The target is a single-stranded DNA-binding protein from Cyanophyceae.

Target sequence: MNNVMIIGHLGGDPEVKYFESGACTSRMLVYLNERYMKNGERQESTHRIPVEVWGKSAEYVANYLRQGSHVAVMGSLTEARWTDQATGENRSRLMVKALRVDNLTPKAGDQANDDNDGYEDEEF

Starting nanobody, numbered sequentially rather than by an antibody scheme: QVQLQESGGGLVQAGGSLRLSCAVSGITFRLANIYWYRQAPGKQRELVAIILINGRTYYADSAKGRFTISRDNTKNTVYLQMDNLKPEDTAVYYCNARFRGRQYWGQGTQVTVSS

All structures and effects here come from comparing computed models of the complex, not from measurements.

The first mutant changes I to M at position 34, a CDR1 residue with no steady target contact. The predicted effect is strongly negative, so the starting design remains the current lead. The model cannot place the mutant reliably, and the contacts do not explain why.

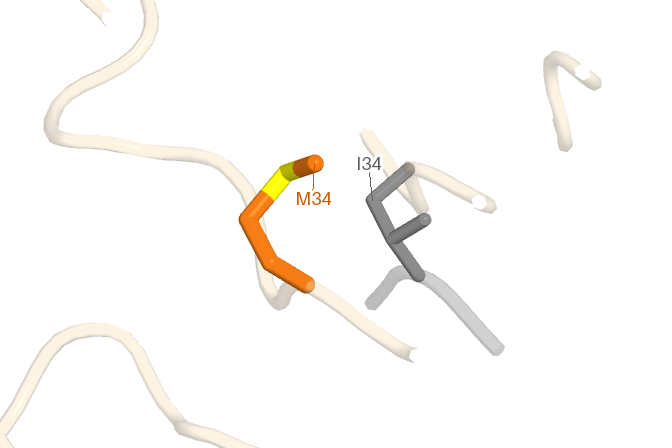
I to M at position 34, with the old side chain gray and the new one orange; target residues, blue in close-ups, are too distant to appear. Each close-up shows one of several predicted models, with close polar atoms joined by dashes; a bond that most other predictions lack is treated as absent in the text.

Next come I to L at position 53 and Y to F at 58 in CDR2, with F to Y at 99 in CDR3. I53 rests against target N63 and Y64, Y58 lies on target V16 and Y18, and F99 makes no lasting contact. By the model this mutant is more likely to bind, and it becomes the current lead. L53 and F58 keep the same partners, while Y99 stays off the target. Leucine may fit its patch better, or phenylalanine may suit its largely nonpolar neighbours, but the contributions cannot be separated.

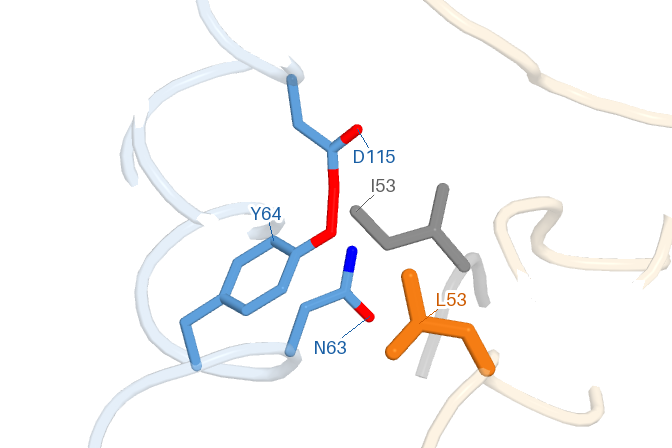
I to L at position 53, with target N63, Y64 and D115.

On that background, a mutant combines L to E at position 53, R to K at 56 and R to D at 98. L53 sits against target N63 and Y64, R56 grazes target P14, V16 and A62, and R98 in CDR3 forms a salt bridge with target E59. The set is predicted to destabilize the complex severely. No dependable binding mode emerges, plausibly because D98 would face a like charge and E53 would bring a charge into a packing site.

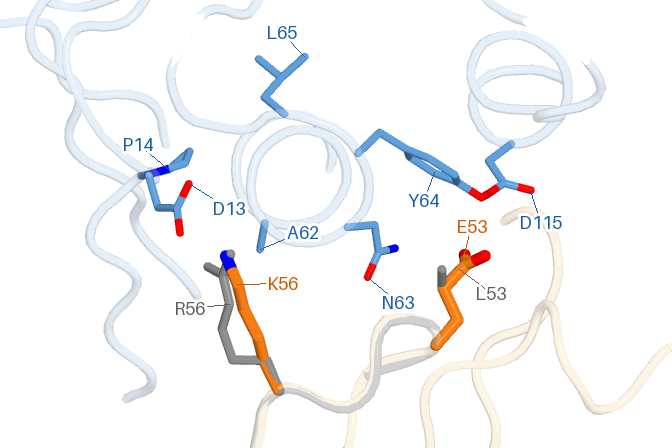
L to E at position 53 and R to K at 56, overlaid on the lead's pose near target P14, A62, N63 and Y64.

Another mutant carries L to P at position 31, F back to Y at 58, and Q to N at 103. Of the old residues, only F58 steadily touches the target, at V16 and Y18. A much weaker binder is expected, and its placement is uncertain. Since tyrosine at 58 is compatible with the starting complex, proline distorting CDR1 is a reasonable suspect.

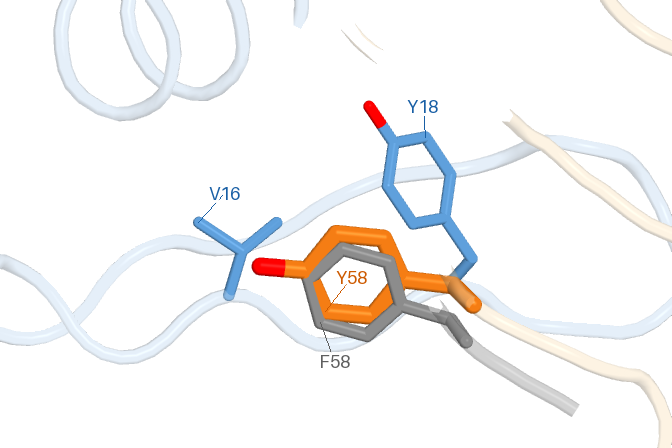
F to Y at position 58, with target V16 and Y18.

Now take Y to F at position 35, L to A at 52 and L to F at 53. Y35 hydrogen bonds to target E59, L52 leans on target A62, and L53 meets target N63 and Y64. The model rates this mutant far less likely to bind and finds no convincing pose. Losing the hydroxyl, shrinking one packing residue and enlarging another could each contribute.

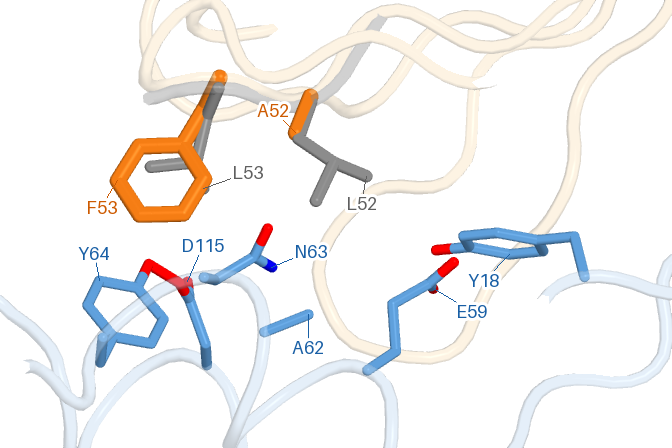
L to A at position 52 and L to F at 53, overlaid on the lead's pose near target E59, A62, N63 and Y64.

A single substitution, Y to H at position 35, replaces the CDR1 tyrosine that bonds to target E59. The predicted effect is positive, and H35 joins L53, F58 and Y99 in the current lead. Histidine keeps the hydrogen bond and also contacts target Y18, while framework Y37 settles against target G22. The smaller polar ring may let the surfaces sit closer.

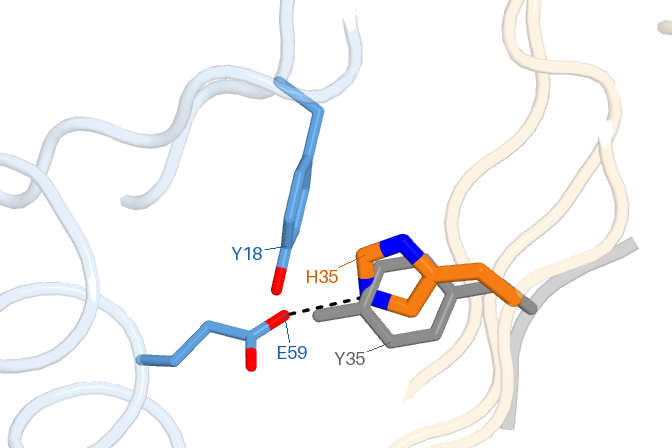
Y to H at position 35, with target Y18 and E59.

The following mutant has R to K at position 30, R to A at 98 and Q to P at 103. R98 pairs with target E59, and the other two have no regular partner. Binding is predicted to be much weaker, with no reliable arrangement of the chains. Alanine cannot form the salt bridge, and proline may also disturb CDR3.

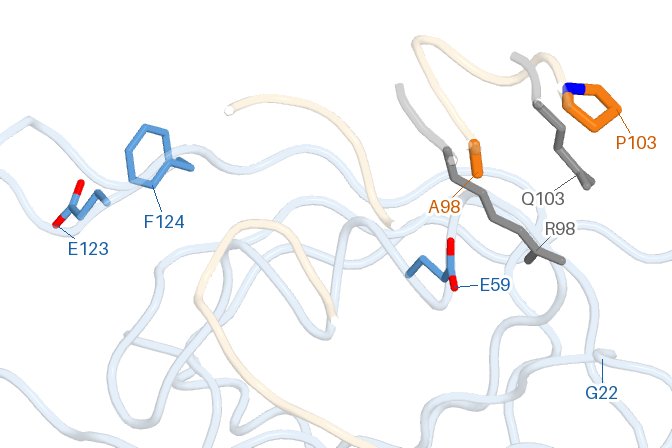
R to A at position 98 and Q to P at 103, with target G22, E59, E123 and F124.

R to Q at position 98 changes only the arginine paired with target E59. This is predicted to destabilize the complex greatly, leaving the pose unresolved. Glutamine can donate hydrogen bonds but is shorter and neutral, which suggests that charge or reach matters here.

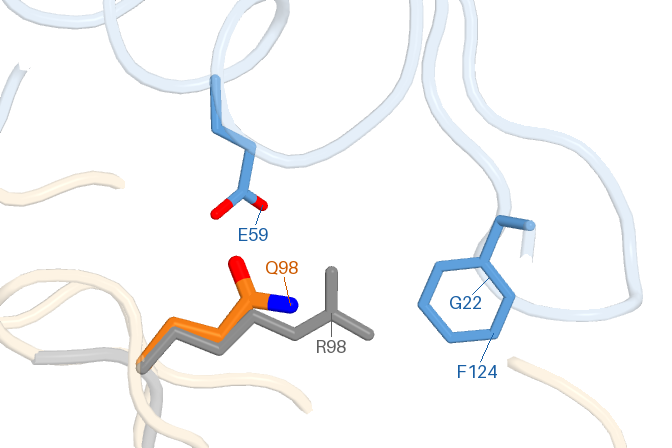
R to Q at position 98, overlaid on the lead's pose near target G22, E59 and F124.

R to Q at position 98 then appears alongside R to K at 30 and L to Y at 31. In the current lead, R98 bridges to target E59, R30 has no steady contact, and L31 brushes target D115. The predicted effect is strongly negative, and no clear pose forms. The CDR1 substitutions apparently cannot make up for the missing arginine.

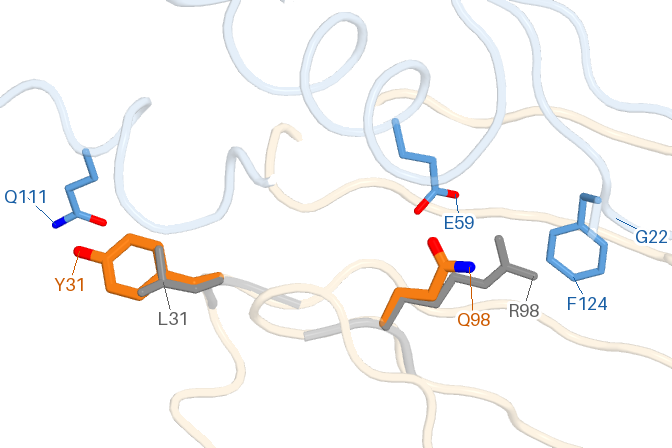
R to Q at position 98 and L to Y at 31, overlaid on the lead's pose near target G22, E59, Q111 and F124.

L to W at position 53 alters just the side chain lying against target N63 and Y64. The mutant is expected to be a far weaker binder, and the model cannot settle where it sits. As isoleucine and leucine both fit, tryptophan is probably too bulky.

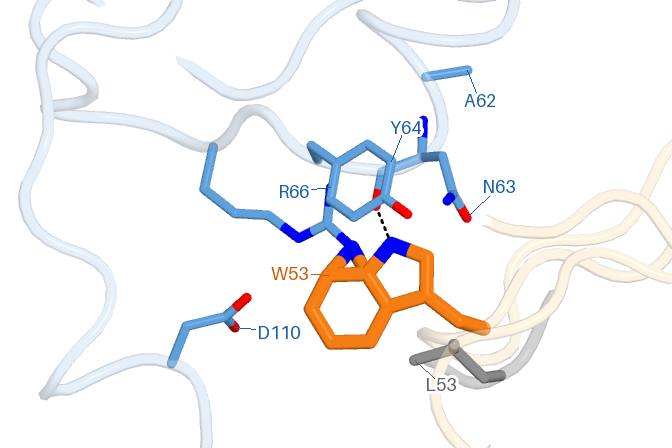
L to W at position 53, with target A62, N63, Y64 and R66.

Consider next L to P at position 31, L to D at 52 and F to L at 58. L31 skims target D115, L52 contacts target A62, and F58 covers target V16 and Y18. By the model, binding becomes much less likely, and no new contacts can be trusted. Aspartate is a poor partner for alanine's methyl group, although the proline or the lost aromatic ring could matter as much.

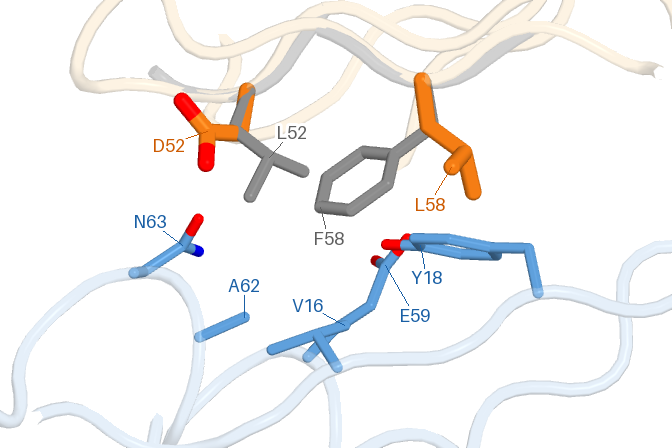
L to D at position 52 and F to L at 58, overlaid on the lead's pose near target V16, Y18, E59 and A62.

With R to I at position 98, a branched hydrocarbon replaces the salt-bridge partner of target E59. The model predicts a large destabilization and gives no credible pose. The likely reason is that isoleucine offers the carboxylate neither a charge nor a hydrogen bond.

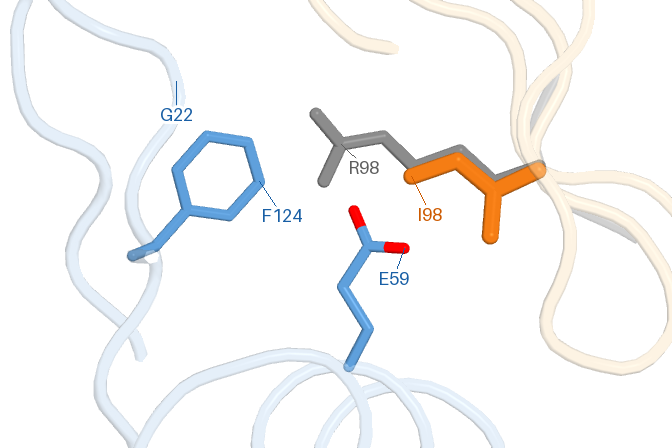
R to I at position 98, overlaid on the lead's pose near target G22, E59 and F124.

Another combination is L to D at position 31, I to M at 34 and T to I at 57. L31 has only a glancing contact with target D115, and I34 and T57 have no steady ones. This mutant is expected to be a stronger binder, and all three substitutions enter the current lead. None of the new residues consistently touches the target. Elsewhere, however, R98 gains a hydrogen bond to the backbone of target G22, and both R98 and Q103 now lie against target F124.

The effect therefore looks indirect, perhaps a shift in how the loops sit. M34 alone is strongly unfavorable in the starting design, so its effect seems to depend on the surrounding sequence.

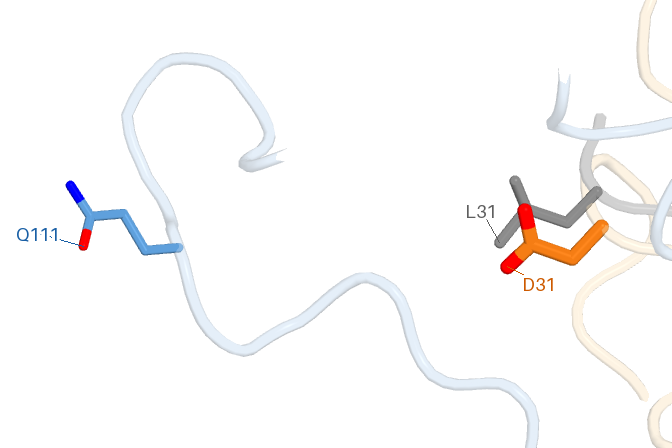
L to D at position 31, with target Q111.

From there, a mutant introduces N to F at position 33, N to I at 54 and R to N at 100. N33 hydrogen bonds to target E59 and N63, N54 bonds to the backbone of target A62 and N63, and R100 just reaches target D117. The predicted effect is large and negative, with no well-defined complex. Hydrophobic side chains cannot replace the asparagines' hydrogen bonds, which probably explains much of the loss.

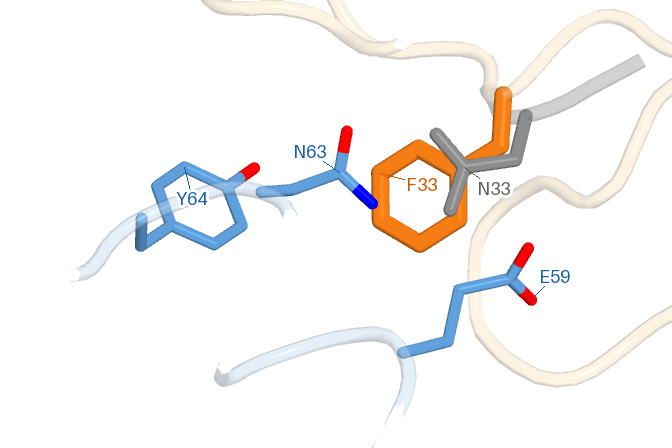
N to F at position 33, with target E59, N63 and Y64.

Within CDR2, I to T at position 50 is combined with L to Q at 53 and R to E at 56. I50 contacts target Y18, L53 meets target N63 and Y64, and R56 lies along target V16. The mutant is far less likely to bind, according to the model, and its position is undetermined. More polar residues at 50 and 53 may erode the packing, while E56 both shortens the side chain and reverses its charge.

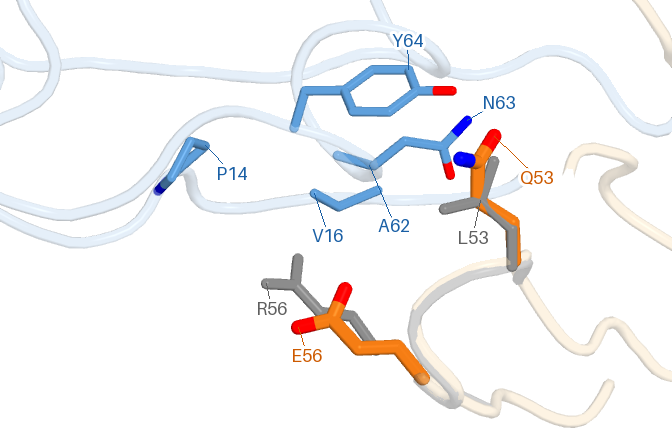
L to Q at position 53 and R to E at 56, overlaid on the lead's pose near target P14, V16, N63 and Y64.

In CDR3, R to S at position 98 comes with R to K at 100 and Q to S at 103. R98 engages target E59, G22 and F124, R100 grazes target D117, and Q103 rests on target F124. A much weaker binder is predicted. S98 still hydrogen bonds to target E59, but K100 has no steady contact and S103 only brushes target K56. A neutral hydrogen bond seems too little to replace the salt bridge, backbone bond and packing.

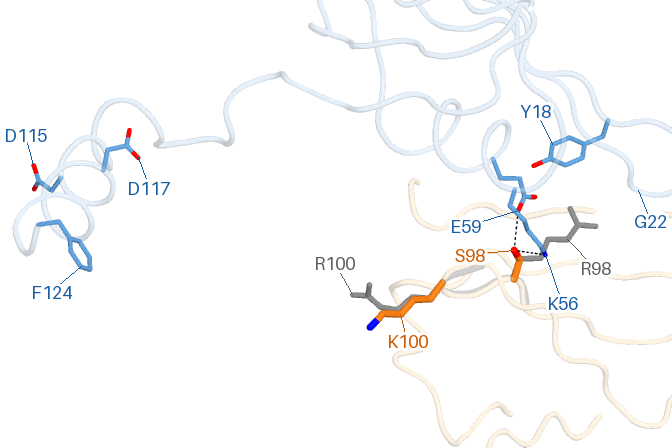
R to S at position 98 and R to K at 100, with target G22, K56, E59, D117 and F124.

The best design overall carries D31, M34, H35, L53, I57, F58 and Y99. It is predicted to be far more likely to bind than the starting nanobody, though the modelled interface is only moderately certain.

Final sequence: QVQLQESGGGLVQAGGSLRLSCAVSGITFRDANMHWYRQAPGKQRELVAIILLNGRIFYADSAKGRFTISRDNTKNTVYLQMDNLKPEDTAVYYCNARYRGRQYWGQGTQVTVSS

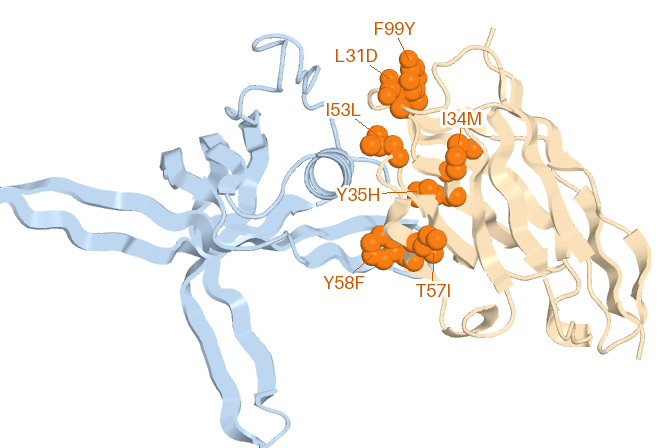
The final complex, with the target pale blue, the nanobody pale orange and side chains that differ from the start as orange spheres.

For this target, the predictions favor polar partners for the helix bearing E59 and N63. The clearest preference is the nanobody's R98, whose long, positive side chain reaches target E59. N33 and H35 hydrogen bond to the same glutamate, with histidine preferred over tyrosine at 35, and N54 bonds to the helix backbone.

Around these, the models favor medium-sized aliphatic residues at 52 and 53 against target A62, N63 and Y64, and I50 with an aromatic residue at 58 over the strand bearing target V16 and Y18. Framework Y37 and L47 add contacts with target G22 and E20, though neither is varied here.

The predictions argue most directly against removing the charge at 98 or placing tryptophan at 53. Evidence from combined substitutions also discourages acidic or polar residues at the CDR2 packing sites, hydrophobic replacements for N33 and N54, and proline at 31 or 103. Positions outside the interface can improve predicted binding too, but need judging in the sequence that will carry them.